The starting design was a nanobody modelled against a sulfurtransferase from Thermodesulfobacteriota, with its three binding loops (CDRs) and one face of its framework resting on a patch of helices and loops.

The target sequence: MISHYLELNGKRYLLSDNYQLLDLTSWDFQIRDYIARQLNLKLSDDHVKVIELIRRSYEQREKHPFVRVVTADMAREMGPEKGTMRYFYGLFPKGIHQAFQLAGLPMQGFCF

The starting nanobody: EVQLVESGGGLVQAGGSLRLSCVASGITIGKAFLAWYRQPPGNERDWVATIIEDLTYYADSVKGRFTVSRDNAKNTLYLQMNSLEPEDTATYYCWDMEKDIWGQGTLVTVSS

Modelled complex:
Amino acid sequence: MISHYLELNGKRYLLSDNYQLLDLTSWDFQIRDYIARQLNLKLSDDHVKVIELIRRSYEQREKHPFVRVVTADMAREMGPEKGTMRYFYGLFPKGIHQAFQLAGLPMQGFCF
Amino acid sequence: EVQLVESGGGLVQAGGSLRLSCVASGITIGKAFLAWYRQPPGNERDWVATIIEDLTYYADSVKGRFTVSRDNAKNTLYLQMNSLEPEDTATYYCWDMEKDIWGQGTLVTVSS
């Protein structure tokens, strides 16, 4: 695996060639936004809310959440009309792994 | 058991067209959250397109050339590929994003 450091406002981040954050404890809004730009994804407020829901779920369970867990959390925090698979995949049309990458979660057992 | 089976791949000249099919069993394709991905030889899987109810999303590299659609009566997802280029050479997969079920893929080879 090839990795490199990126520096943003005096803070260093360790990234893979495909912009995966390799030290998830360093995650913050700066690296989130940098990764989003590299992926050509413009983050709305709702993108940010979902990314943070995913991070909280992972921190509680030490396991990547299934999409149904994420949409249940979205329904609770963003309202039932936004807590849907349709709304989730409208934000992340590549699938949940796109949201995991933006959330700085470790890569799962299959490559995308 | 949920099963997705791709077909329609083959050898085609650059500039040509091909239509891929993904036949589903065990799910209703009109209600599913579906994507096409492709894996070029020796590379990771790349996102191609997503269809969610009446919404469609495309990778920039295929936008305007590829069209995703479905036929609910045949429980089949289609990928129409026009103006094919050698860079489109890959094994193409359909994916049920909610159930995390992949087909076995169909190979498309675009020769110059």

Residues are numbered sequentially along each chain, without an antibody numbering scheme. The nanobody's Phe33 and Met97 lay against the target's Tyr89, while its Glu53 and Asp54 paired with target Arg86, and its Glu98 with target Arg68. Framework residues, including Tyr37, Trp47 and Trp102, covered the target's Pro93, Lys94 and Phe112. All structures and binding effects described here were computed, and it would take experiments to confirm them.

The first design made the change Phe33Tyr in CDR1, and predicted affinity was higher. Phenylalanine had touched the target's Met85, Arg86 and Tyr89, whereas tyrosine stayed against Met85 and Tyr89 only. Tyrosine keeps the aromatic ring and adds a hydroxyl, but no new hydrogen bond appeared, so the contacts did not explain the gain. The change was carried forward.

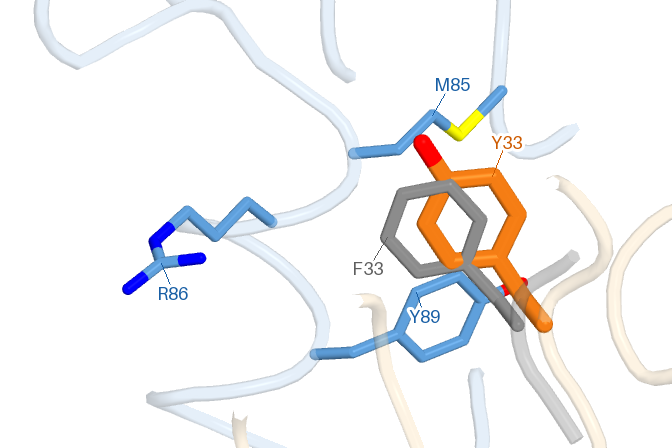
Phe33Tyr, with the old side chain in gray, the new one in orange and the target's Met85, Arg86 and Tyr89 in blue. Each close-up shows one of several predicted models, with close polar atoms joined by dashes; the text goes by what most predictions agree on, which may be fewer bonds.

Thr56Val, in CDR2, was predicted to be tolerated, leaving affinity about the same. Neither side chain made lasting contact with the target, which probably explains why trading a hydroxyl for a methyl mattered little. The best design so far kept threonine.

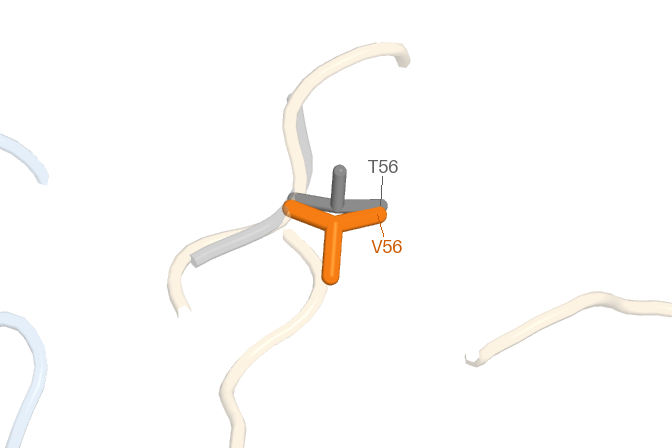
Thr56Val, with no target residue near enough to be drawn.

With Thr50Ile, also in CDR2, predicted affinity was far lower. Threonine had formed a hydrogen bond to the backbone of the target's Pro93, and the variant could not be placed reliably on the target. Isoleucine is larger and has no hydroxyl, so both crowding and the loss of that bond may have contributed.

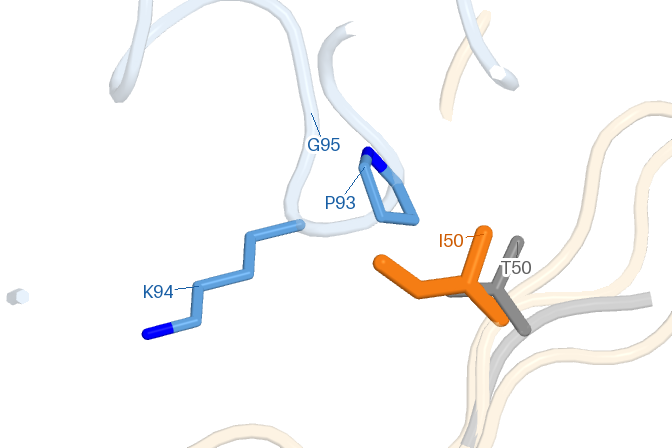
Thr50Ile laid onto the earlier design's pose, beside the target's Pro93, Lys94 and Gly95.

In CDR3, Met97Phe was expected to reduce affinity sharply. Methionine had rested against the target's Tyr89, and with phenylalanine the binding arrangement became uncertain. Aromatic rings often pair well, but this spot may need a slender, flexible chain that can bend around the tyrosine.

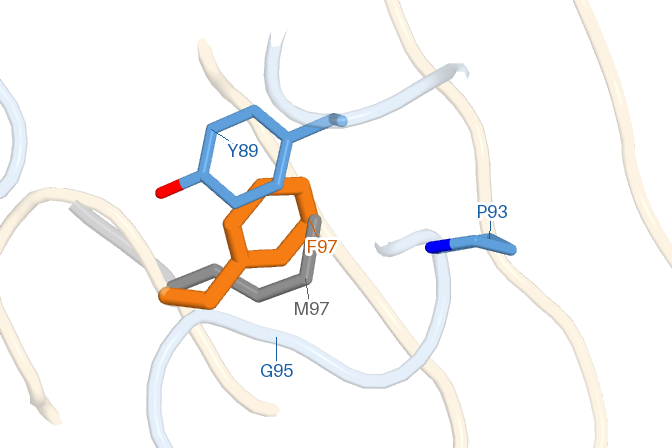
Met97Phe superimposed on the earlier design's pose, with the target's Tyr89, Pro93 and Gly95.

Asp100Ala, further along CDR3, was predicted to be damaging. Neither aspartate nor alanine touched the target consistently, so the contacts offered no explanation. The aspartate might help shape its own loop, and it stayed in place.

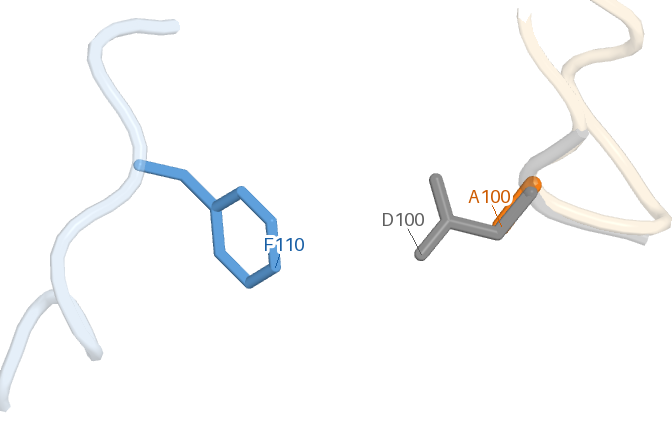
Asp100Ala, shown with the target's Phe110.

Changing the new CDR1 tyrosine through Tyr33His gave a much lower predicted affinity than the best design so far. Tyrosine had leaned on the target's Met85 and Tyr89, while the histidine design had no dependable fit. Histidine is aromatic too, but its smaller, more polar ring probably covers these helix residues less well.

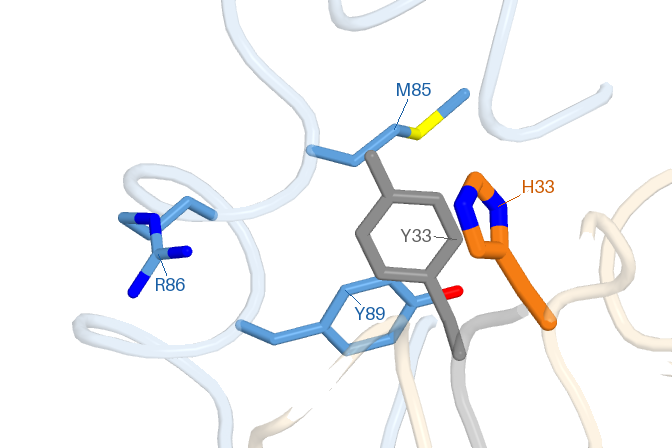
Tyr33His beside the target's Met85, Arg86 and Tyr89.

The CDR2 change Asp54Thr was predicted to be severely damaging. Aspartate had made a salt bridge with the target's Arg86, and neutral threonine found no stable partner. Contacts moved elsewhere too: the nanobody's Glu44 met target Asn18 and came near the like-charged target Asp17, while the target's Phe112 lost the nanobody's Tyr37 and gained its Tyr93. The missing charge pair was the simplest explanation, perhaps compounded by the new repulsion.

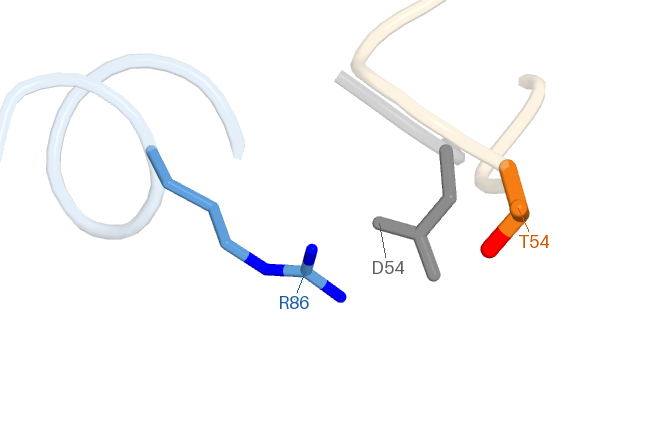
Asp54Thr and the target's Arg86.

Next door, Leu55Glu was expected to reduce affinity greatly. Leucine had lain against the target's Arg86, and no convincing complex emerged with glutamate. An acid might seem a natural partner for arginine, but the nanobody's Glu53 and Asp54 already filled that role. Another probably crowded negative charges together while giving up nonpolar contact.

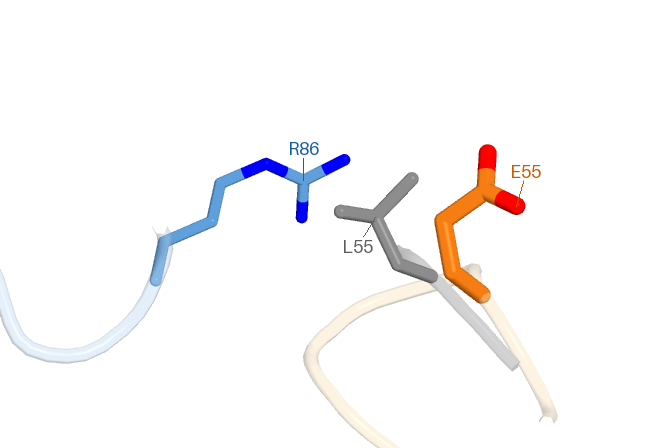
Leu55Glu next to the target's Arg86.

Ile52Ala, in the same loop, was predicted to be advantageous. Isoleucine had pressed against the target's Arg86 and Tyr89, which alanine only grazed, and the nanobody's Tyr37 also lost contact with target Phe112. Reduced contact does not itself explain a gain, though a smaller side chain may have let neighbouring residues settle more comfortably. This became the best design so far, carrying both Phe33Tyr and Ile52Ala.

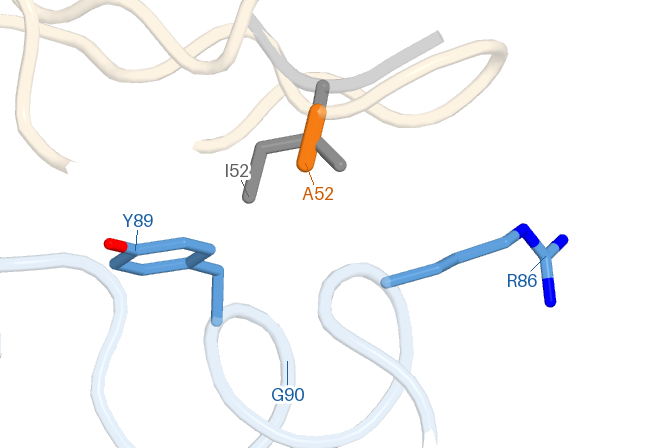
Ile52Ala with the target's Arg86, Tyr89 and Gly90.

On that background, Lys99Arg in CDR3 left predicted affinity essentially unchanged. The positive charge was preserved and neither residue engaged the target steadily, so there was probably little to gain or lose. Lysine was retained.

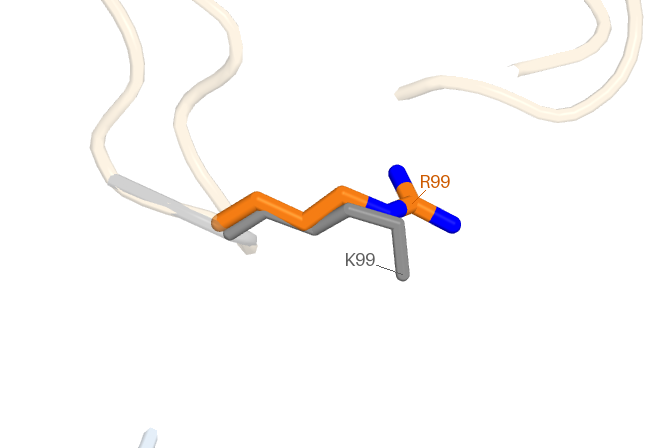
Lys99Arg, with no target residue close enough to appear.

Predicted affinity was far lower for the adjacent change, Glu98Arg. Glutamate had formed a salt bridge with the target's Arg68 and also touched its Met85. The arginine design had no trustworthy placement, plausibly because reversing the charge turned attraction to Arg68 into repulsion.

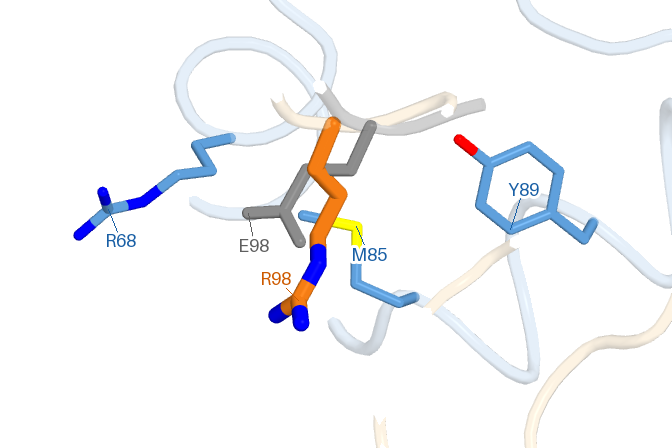
Glu98Arg among the target's Arg68, Met85 and Tyr89.

Back in CDR2, Asp54Pro was expected to reduce affinity steeply. It removed the acid that paired with the target's Arg86, and the nanobody's position became unclear. Proline may have distorted the loop, but threonine had also fared badly here, which pointed to the lost charge as a shared cause.

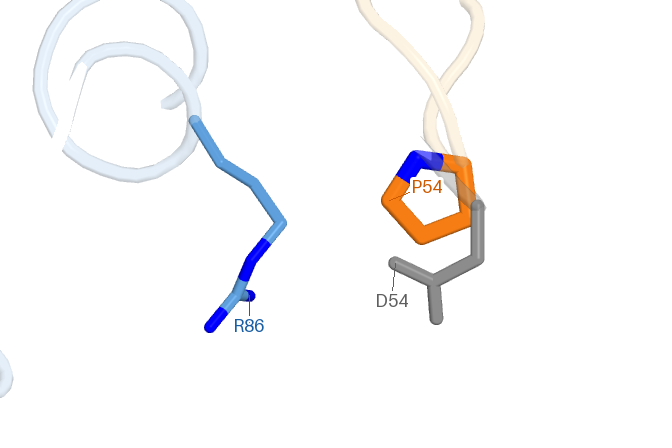
Asp54Pro, shown with the target's Arg86.

The design with Leu55Phe had lower predicted affinity. Phenylalanine sat against the target's Arg86 just as leucine had, so no lost contact accounted for the drop. A broad, rigid ring may simply fit this part of CDR2 less well.

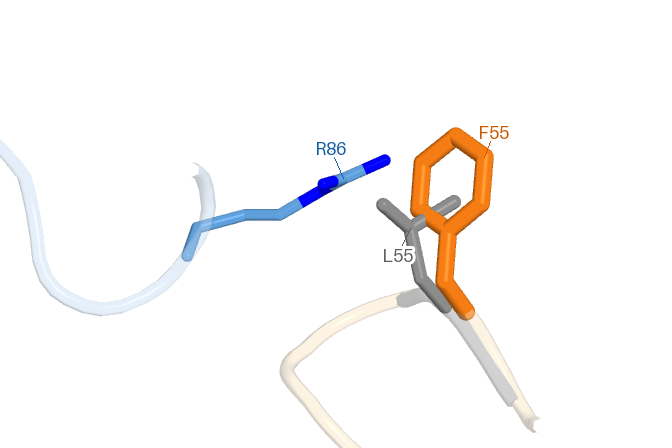
Leu55Phe alongside the target's Arg86.

At the same position, Leu55Met was predicted to be tolerated, with no clear gain or loss. Methionine preserved the contact with the target's Arg86. Taken with the glutamate and phenylalanine designs, this suggested a preference for a nonpolar chain of roughly leucine's size. The best design so far kept leucine.

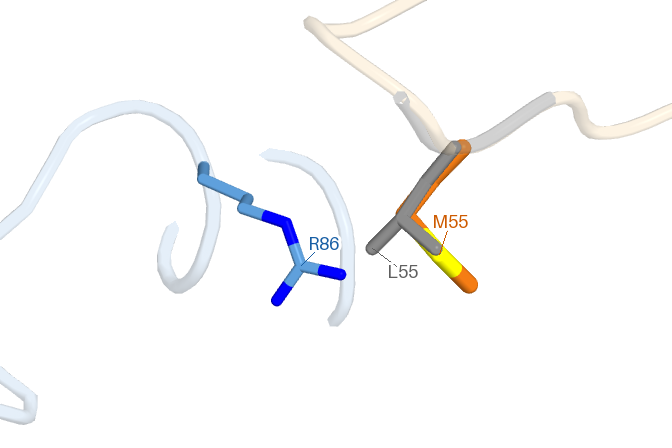
Leu55Met and the target's Arg86.

Tyr33Lys, in CDR1, was predicted to be highly damaging. The ring that had covered the target's Met85 and Tyr89 gave way to a thin, charged chain, and no reliable binding mode was found. Lysine lacks a flat packing surface, and its charge may also have been unwelcome near target Arg86.

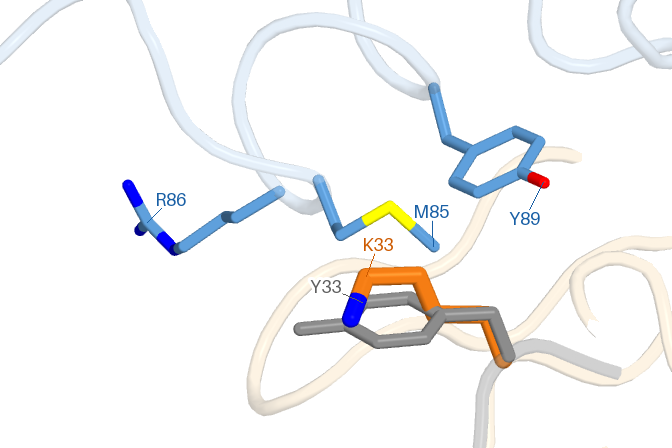
Tyr33Lys laid onto the earlier design's pose, with the target's Met85, Arg86 and Tyr89.

When CDR2 received Thr50Tyr, predicted affinity was much lower. Threonine had nestled against the target's Pro93 and hydrogen bonded to its backbone, whereas the variant's placement was doubtful. Tyrosine has a hydroxyl too, but holds it much further out. As with isoleucine, the likely problem was extra bulk without a well-placed hydrogen bond donor.

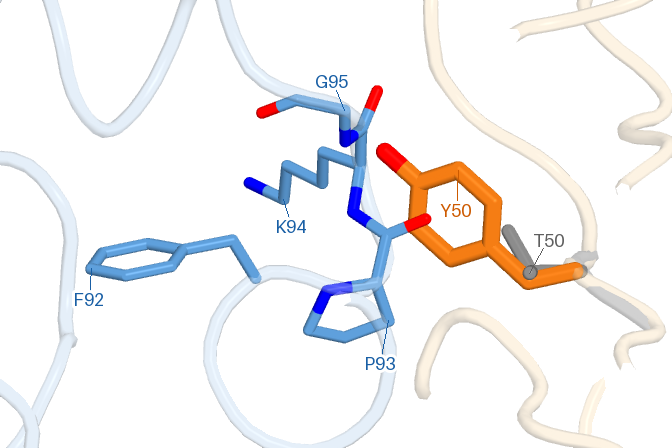
Thr50Tyr superimposed on the earlier design's pose, near the target's Phe92, Pro93, Lys94 and Gly95.

The CDR1 change Tyr33Pro was expected to reduce affinity by a wide margin. Tyrosine had packed against the target's Met85 and Tyr89, and the proline design yielded no well-defined complex. Proline restricts the backbone and, like histidine and lysine, lacks the large ring that this position seemed to need.

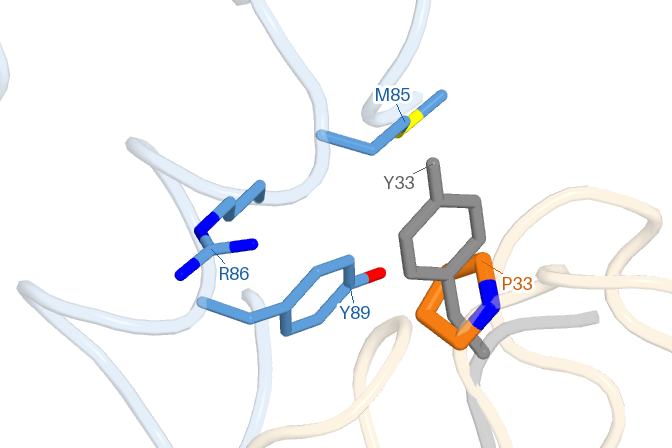
Tyr33Pro with the target's Met85, Arg86 and Tyr89.

The best design overall combined Phe33Tyr and Ile52Ala. Its predicted affinity was far higher than that of the starting nanobody, and its interface was modelled with confidence.

Its sequence: EVQLVESGGGLVQAGGSLRLSCVASGITIGKAYLAWYRQPPGNERDWVATIAEDLTYYADSVKGRFTVSRDNAKNTLYLQMNSLEPEDTATYYCWDMEKDIWGQGTLVTVSS

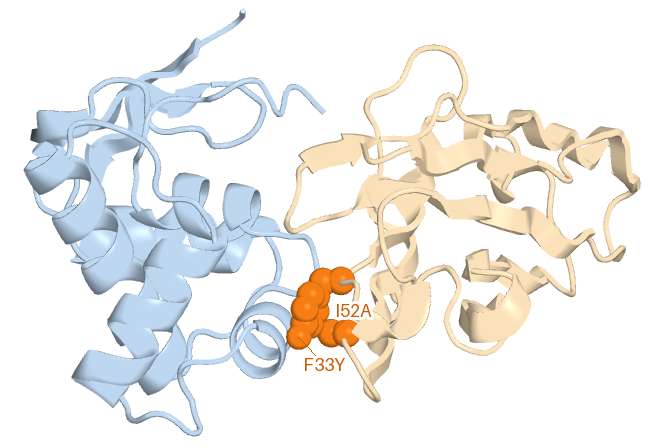
The whole final complex, with the target in pale blue, the nanobody in pale orange and the side chains that differ from the start as orange spheres.

For this target, the predictions favored a binder that met its arginines with acids: Glu53 and Asp54 for target Arg86, and Glu98 for target Arg68. Around those pairs they favored a large aromatic ring at binder position 33, preferably tyrosine, against the target's Met85 and Tyr89. They also preferred a flexible methionine at binder position 97, a small alanine at 52, leucine or methionine at 55, and a compact threonine at 50 to bond with the backbone of target Pro93.

The binder's Tyr37, Arg45, Trp47, Tyr57, Trp95 and Trp102 completed the modelled interface, spanning the target's Gly90 to His97 stretch and its Phe112, though neither they nor Glu53 were varied. The predictions argued against removing the binder's acids at 54 and 98, adding an acid or a ring at 55, enlarging 50, putting a rigid ring at 97 or giving up the large ring at 33. They also favored keeping the binder's Asp100, even though it had no steady partner on the target.